Mutational analysis of an antibody Fv designed against a Sporosarcina DUF2624 family protein

Target, a DUF2624 family protein from Sporosarcina: MDVLQLIQQMKMLSDDEAKRYAAENGVQLSIAEIQQLRPLLDEVSLSWLFTGVPPSFIERIAQIIGYEKTQYYLQQHRLQ

Starting Fv: VH: QITLKESGPTLVKPTQTLTLTCTVSGFSLTGAAVHWIRQPPGKALEWLGVILFLGLKVYNAAFMSRLTITKDNSKNQVVLTMNNMDPVDTATYYCARPGFIAGSSAYWGQGTLVTVSS VL: DIQMTQSPSSLSASVGDRVTITCKASQDISDHLAWYQQKPGKAPKLLIYDASSRFTGVPDRFSGSGYGTDFTFTISSLQPEDIATYFCQQLYDSSGTFGQGTKLEIK

The two are predicted to dock like this:
């Protein structure tokens, strides 16, 4: 499955399905957080595979799920 | 320090399968994507594909019929397999790790030259 | 495949000169373009991403601009250490096509 197909599949998930998918991948999200994160799927770019995720996009995630939770998942997965 | 090193055969015959291993150090494959890129002598770079930290793969459409990228997180290894090699596939093959956040450092291996000839 | 046409194929300039290199995409790629520097025998280094954003540690003399199909990379004042081949890459789709490169030499 390529990344673009995955993004389209994620857009088709219900809120409960998205919450379950995140939990299966080690990410605990509330339904409210999922609803706020969902529009950000339209901003995901294939170029980020080469360049990395923009810091401004990480900031927008932190504003939704909180800075502490954002830093926890970044550190837990050793993402820099 | 973060390093990537390509290893494998330097000479293959036409129609044979190439297998290259990228051995990484200084970071975990569970937290990083690894790309394969090649450069034929005197020609432009060609992106082959990427394996993401969760194991999802994206291949260049021009190569996807012959190309497989796998990894073993516990061995710190990413493996490129390319079937049906042809002399036009002669190139230096690189593995590379981009930064996860844009603006962070990207790291490349030194590359390995693979020659395809009879 | 999205084709990337880079020009010129080679360029000779003096220290202190302004250097301009262009890439043209065969279709609209928005701002999804990167510029790389590659010195002989070395792996490429990313300089510019998203057409105009400078990568970490890249000197201010390197810049990029453009949107759609026409993109420009500029070195505002050429330095001796800037001898290299420069490539663009489209990052719009999964072909990730590179330009053929511009070899930059010092007079």
């Amino acid at each position: 499955m390529d990344v673009l197909q995955l993004i389209q599949q994620m857009k088709m998930l219900s809120d409960d399905e998205a919450k379950r998918y995140a939990a299966e991948n080690g990410v605990q999200l509330s339904i409210a957080e999922i609803q706020q994160l969902r529009p950000l799927l339209d901003e995901v770019s294939l170029s980020w595979l080469f360049t990395g995720v923009p810091p401004s996009f990480i900031e927008r995630i932190a504003q939704i799920i909180g800075y502490e939770k954002t830093q926890y998942y970044l550190q837990q997965h050793r993402l820099q | 320090q973060i390093t990537l090193k390509e290893s494998g055969p330097t000479l293959v015959k036409p129609t044979q399968t190439l297998t290259l291993t990228c051995t990484v150090s200084g970071f975990s494959l569970t937290g990083a994507a690894v790309h394969w890129i090649r450069q034929p002598p005197g020609k432009a770079l060609e992106w082959l594909g990427v394996i993401l930290f969760l194991g999802l793969k994206v291949y260049n459409a021009a190569f996807m019929s012959r190309l497989t990228i796998t990894k073993d997180n516990s061995k710190n290894q990413v493996v490129l397999t390319m079937n049906n090699m042809d002399p036009v596939d002669t190139a230096t093959y690189y593995c590379a790790r981009p930064g996860f956040i844009a603006g962070s450092s990207a790291y490349w291996g030194q590359g390995t030259l693979v020659t395809v000839s009879s | 495949d999205i084709q990337m046409t880079q020009s010129p194929s080679s360029l000779s300039a003096s220290v202190g000169d302004r250097v301009t290199i262009t890439c043209k995409a065969s279709q609209d790629i928005s701002d999804h373009l990167a510029w790389y520097q590659q010195k002989p025998g070395k792996a490429p280094k990313l300089l510019i991403y998203d057409a105009s954003s400078r990568f970490t540690g890249v000197p201010d003399r390197f810049s990029g601009s453009g949107y759609g199909t026409d993109f420009t990379f500029t070195i505002s004042s050429l330095q001796p250490e800037d001898i290299a081949t420069y490539f663009c890459q489209q990052l719009y789709d999964s072909s990730g096509t590179f330009g053929q490169g511009t070899k930059l030499e010092i007079k």

The site centred on target L49 and F50, which the starting Fv surrounded with VH H35, W47 and L52 and VL Q89 and L91. CDR-H3 ran along target G52 to P55 and reached the C-terminal L74, L79 and Q80, while CDR-H2 covered the N-terminal V3 and L6. Antibody residues are marked VH or VL and numbered sequentially along each chain, and unmarked residues belong to the target.

All structures were predictions, and every change in binding was computed from them, not measured. Each step mutated the template, meaning the best design up to that point, and was compared with it.

Step 1 combined VH P98G and A102R in CDR-H3. The proline had grazed L49 and F50, and the alanine had rested on G52 while sharing a backbone hydrogen bond with V53. Predicted affinity fell, and the template was kept. The mutant could not be placed reliably on the target, so no contacts explained the loss. Glycine may have loosened the loop, but the mutations were not tested separately.

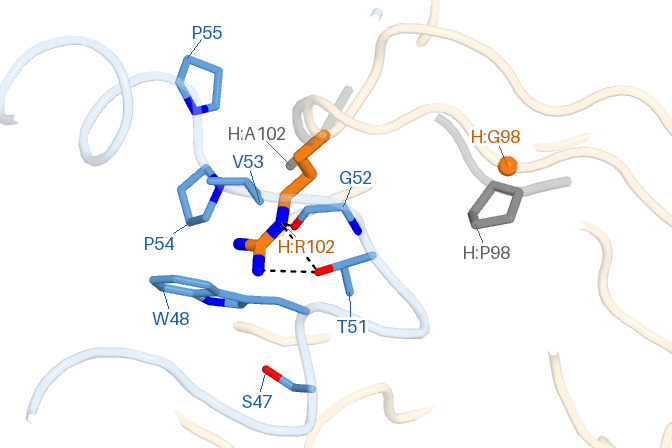
VH P98G and A102R near target S47, W48 and T51 to P55, with old side chains gray, new ones orange and target residues blue. Dashes in these pictures mark polar contacts in a single prediction; the text follows the consensus of the predictions, so the two can differ.

Step 2 paired VL F55T with VL S94I, replacing residues that lightly touched T51 and L46, respectively. Predicted affinity held about level, and neither was adopted. The threonine made no lasting contact, while the isoleucine lay against D2, V3 and L46. Either these contacts mattered little or a gain offset a loss.

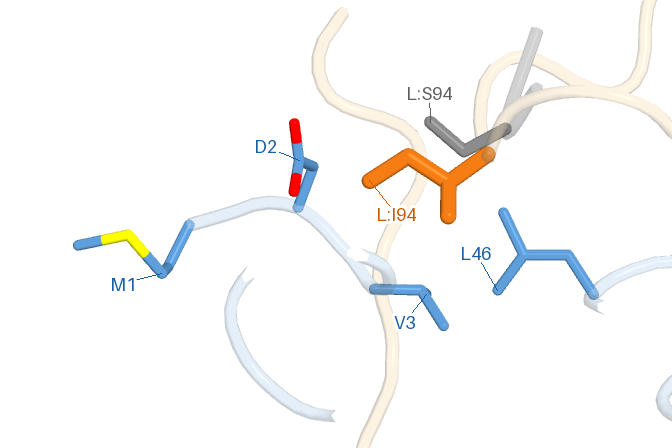
VL S94I with target M1, D2, V3 and L46.

In step 3, VH A102K replaced the alanine resting on G52. The result was an equivalent predicted binder, so alanine stayed. Lysine kept the backbone bond to V53 and leaned on T51 and P54, and VH I101 reached I58. The backbone bond probably mattered more here than extra side-chain contact.

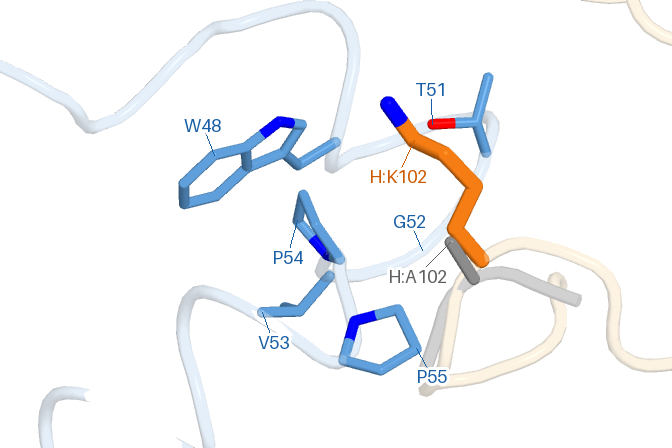
VH A102K beside target T51 to P55.

Step 4 introduced VL G96F in CDR-L3, where glycine had made no consistent contact. Predicted affinity rose, and the mutant became the template. The ring packed against L46, L49 and F50, and VH P98 settled onto F50. Phenylalanine likely filled an empty space beside these nonpolar side chains, shielding them from water.

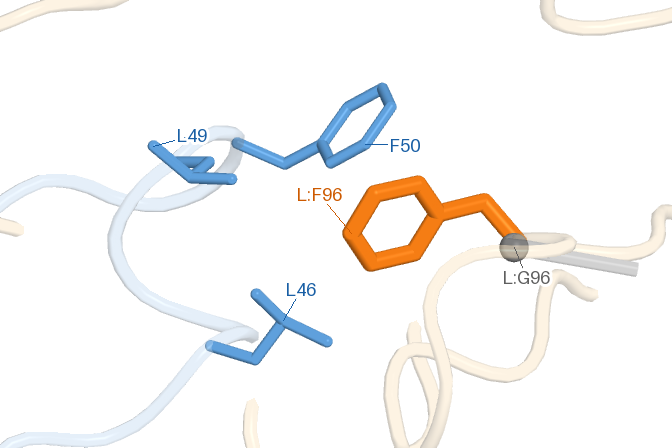
VL G96F with target L46, L49 and F50.

Step 5 tested VH A106I at a CDR-H3 alanine with no regular target contact. Predicted affinity was essentially unchanged, and the template stood. Isoleucine only brushed F50, apparently too lightly to bury much surface.

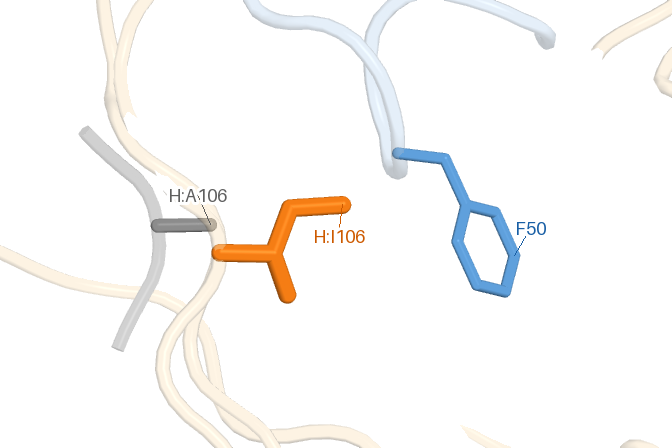
VH A106I and target F50.

In step 6, VH V58L lengthened a CDR-H2 side chain that lay against V3. This gave a better predicted binder and was carried forward. Leucine spanned D2, V3 and L4, and VH L52 also gained contact with V3. The added reach probably let an aliphatic side chain cover more of the largely hydrophobic N-terminus.

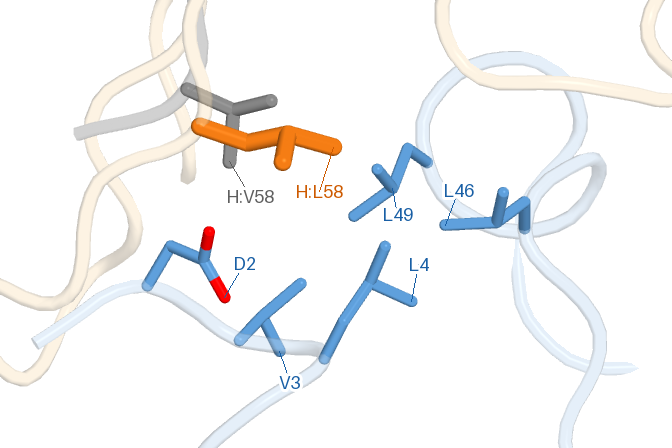
VH V58L among target D2, V3, L4, L46 and L49.

Step 7, VL F96G, removed the ring that contacted L46, L49 and F50. Predicted affinity fell, so phenylalanine was retained. Glycine maintained none of those contacts, supporting the inference that hydrophobic bulk was useful at this position.

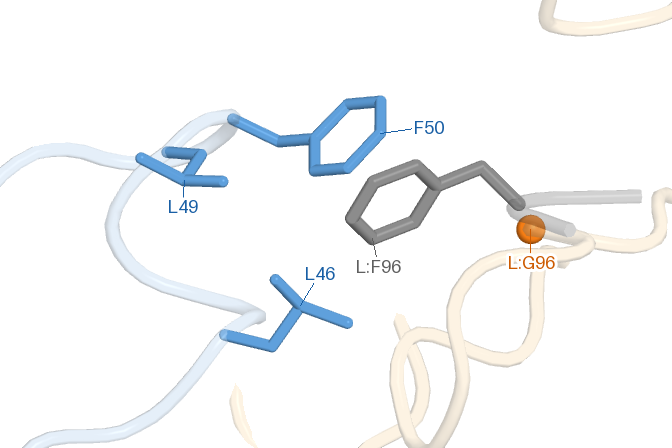
VL F96G with target L46, L49 and F50.

Step 8 joined VH T30E in CDR-H1 with VH I101L in CDR-H3. The threonine had skimmed H77, and the isoleucine had sat against P55. Predicted affinity rose, and both entered the template. Glutamate packed against R78 and formed a salt bridge with it. Leucine made only glancing contacts with T51, G52, V53 and I58, while VH F100 gained packing on I58. Charge pairing was a plausible source of the gain, although this step did not separate the mutations.

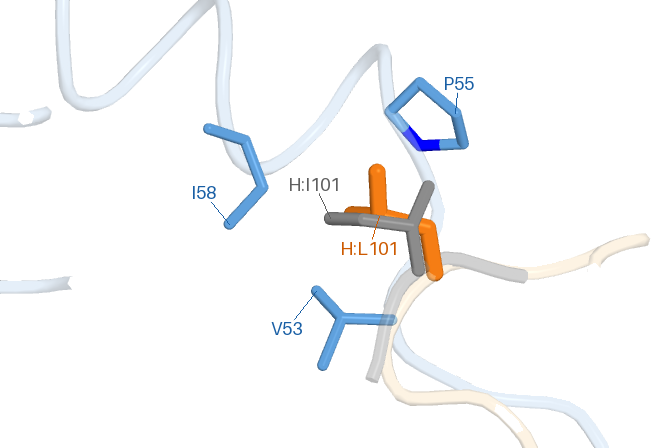
VH I101L near target V53, P55 and I58.

Step 9 combined VH P98V, at the proline lying on F50, with VH A106I, at the alanine that still lacked a steady contact. The double mutant was a better predicted binder and became the template. Valine packed against L49 and F50, and isoleucine now also pressed on F50. Packing on I58 and Q80 passed from VH F100 to VH L101, which added a backbone hydrogen bond with Q80. Since VH A106I alone had been neutral in an earlier template, replacing the proline may have let the loop fit more closely around F50.

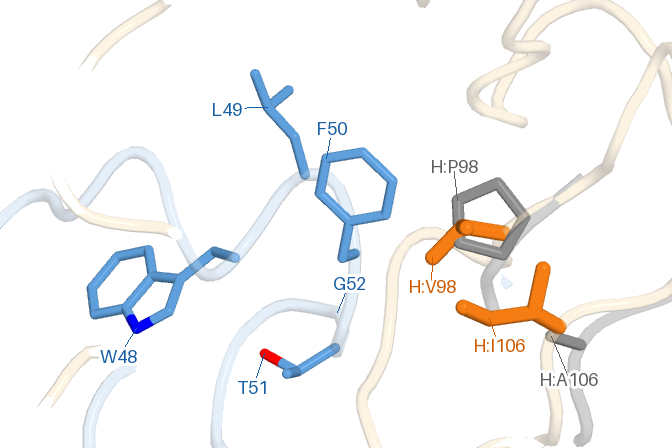
VH P98V and A106I beside target W48 to G52.

In step 10, VH G55D placed a charge at a CDR-H2 glycine in marginal contact with M1. Predicted affinity scarcely moved, and glycine was kept. Aspartate touched M1 just as lightly, suggesting a peripheral position with no partner for the charge.

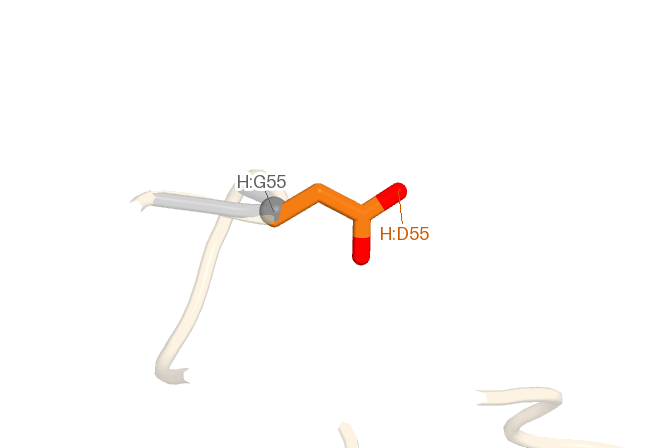
VH G55D, with no target residue near enough to be shown.

Step 11 made VH E30T and A102Q. The glutamate had packed against R78, and the alanine against G52. This was a poorer predicted binder and was set aside. Threonine only grazed H77 and R78, whereas glutamine preserved the alanine's contacts, added packing on T51 and P54, and hydrogen-bonded to T51. These additions seemingly failed to make up for the diminished contact with R78.

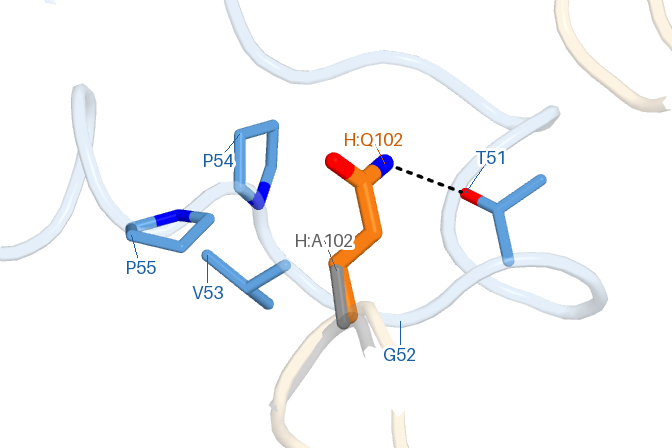
VH A102Q beside target T51 to P55.

Step 12 paired VH L58F with VL S94V. In this template the leucine rested on L4, and the serine brushed L4 and L46. Predicted affinity fell, and neither mutation was kept. Phenylalanine lay on D2 and V3 instead of L4, and valine met D2 and L46. VH L52 lost its packing on L49, and VH K57 lost a backbone hydrogen bond with V3. The ring may have displaced CDR-H2, though a contribution from the valine could not be excluded.

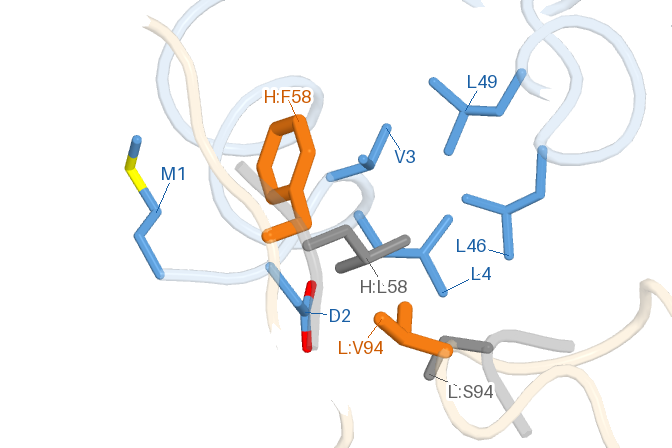
VH L58F and VL S94V near target M1 to L4, L46 and L49.

Step 13 applied VH E30T alone to the glutamate facing R78. The outcome was a poorer predicted binder, leaving glutamate in place. Threonine made only faint contact with H77 and R78, and VH S28 also lost its packing on R78, although VH L58 picked up D2. This isolated a contribution from the glutamate, probably because its length and negative charge suited the arginine.

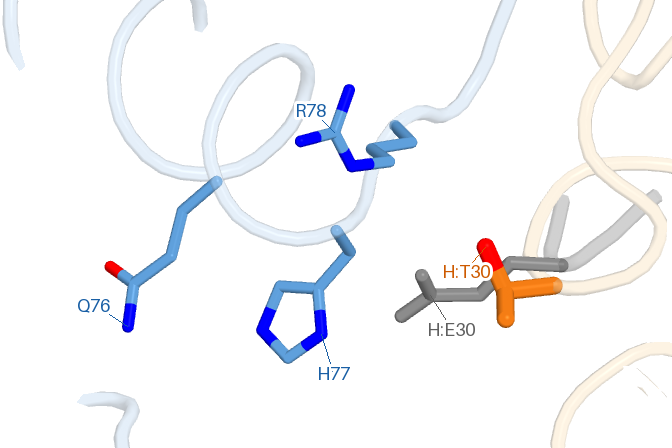
VH E30T with target Q76, H77 and R78.

Step 14 combined VH F100D and VL L91I. The phenylalanine had nestled among V53, L74 and L79, with backbone bonds to V53 and Q80, and the leucine had contacted S47 and F50. Predicted affinity fell sharply, and the pair was discarded. Isoleucine kept the leucine's contacts and added a backbone bond to S47, but aspartate retained only the bond to V53. Also lost were the packing of VH E30 on R78 and VH L52 on L49, and the VH L101 bond to Q80. Exchanging a ring for a charge in a hydrophobic cluster was the likelier cause, though it was not tested alone.

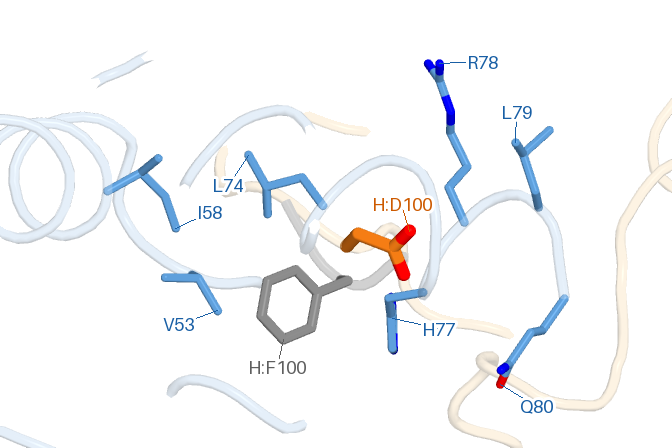
VH F100D among target V53, I58, L74 and H77 to Q80.

In step 15, VH V98A shortened the side chain touching L49 and F50. The mutant was a comparable predicted binder, and valine remained. Alanine still packed against F50, so valine's additional contact with L49 appeared dispensable.

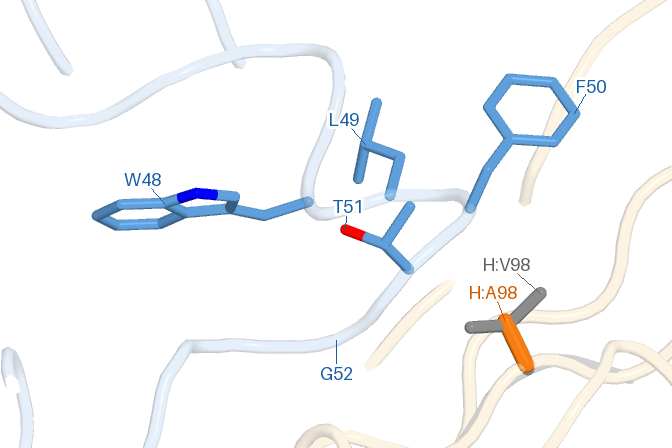
VH V98A beside target W48 to G52.

Step 16 introduced VH G31Y at a CDR-H1 glycine that lightly touched H77, R78 and L79. It produced a far poorer predicted binder and was not adopted. Tyrosine hydrogen-bonded to H77 and packed against H77 and L79, but VH S28 and E30 lost their packing on R78, as did VH L52 on L49. The large side chain probably wedged neighbouring residues away from their partners.

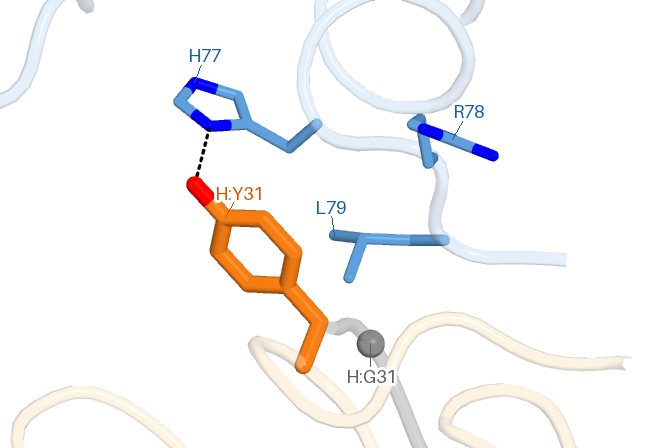
VH G31Y with target H77, R78 and L79.

Step 17 made VH K57R at a CDR-H2 lysine whose backbone hydrogen-bonded to M1 and V3. Predicted affinity stayed about the same, and lysine was kept. Arginine preserved both bonds, as might be expected for a conservative exchange at a position acting through its main chain.

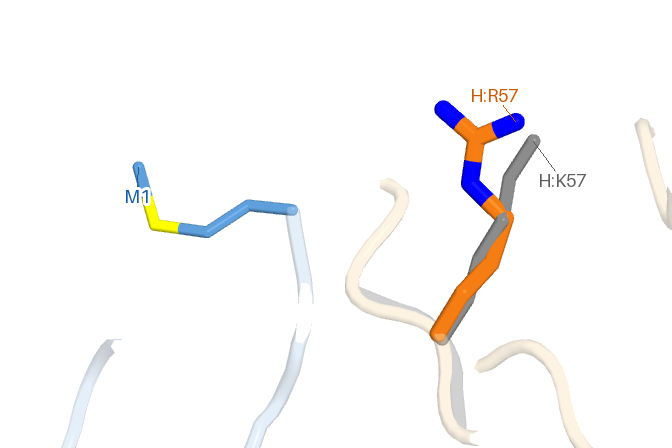
VH K57R and target M1.

The best design was the template established in step 9, carrying VH T30E, V58L, P98V, I101L and A106I together with VL G96F. It was a far better predicted binder than the starting Fv, and its interface was modelled with confidence.

Final Fv: VH: QITLKESGPTLVKPTQTLTLTCTVSGFSLEGAAVHWIRQPPGKALEWLGVILFLGLKLYNAAFMSRLTITKDNSKNQVVLTMNNMDPVDTATYYCARVGFLAGSSIYWGQGTLVTVSS VL: DIQMTQSPSSLSASVGDRVTITCKASQDISDHLAWYQQKPGKAPKLLIYDASSRFTGVPDRFSGSGYGTDFTFTISSLQPEDIATYFCQQLYDSSFTFGQGTKLEIK

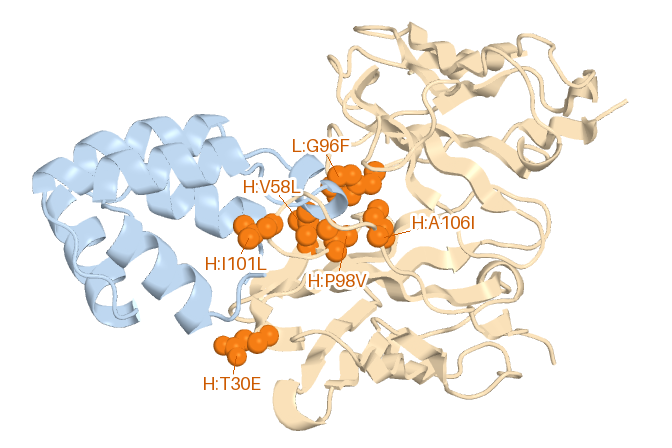
The final complex, with the target pale blue, the Fv pale orange and the side chains that differ from the start as orange spheres.

Overall, the predictions favored a hydrophobic enclosure around target L46, L49 and F50. It included an aromatic ring at VL 96 and valine or alanine at VH 98 together with isoleucine at VH 106, alongside the unmutated VH H35 and W47. At the target's C-terminus they favored glutamate at VH 30 facing R78 and, on the evidence of a double mutant, phenylalanine at VH 100 among V53, L74 and L79. At the N-terminus, leucine at VH 58 was preferred. Backbone hydrogen bonds from VH 57 and VH 100 to 102 completed the modelled interface, and larger side chains at VH 57 and 102 showed no benefit.

The predictions argued against bulk at VH 31 and glycine at VL 96. Less certainly, because each came with a second mutation, they also disfavored a negative charge at VH 100, a ring at VH 58, and glycine at VH 98 combined with arginine at VH 102. New contacts alone did not ensure higher predicted affinity, particularly when neighbouring residues lost their hold on L49 or R78.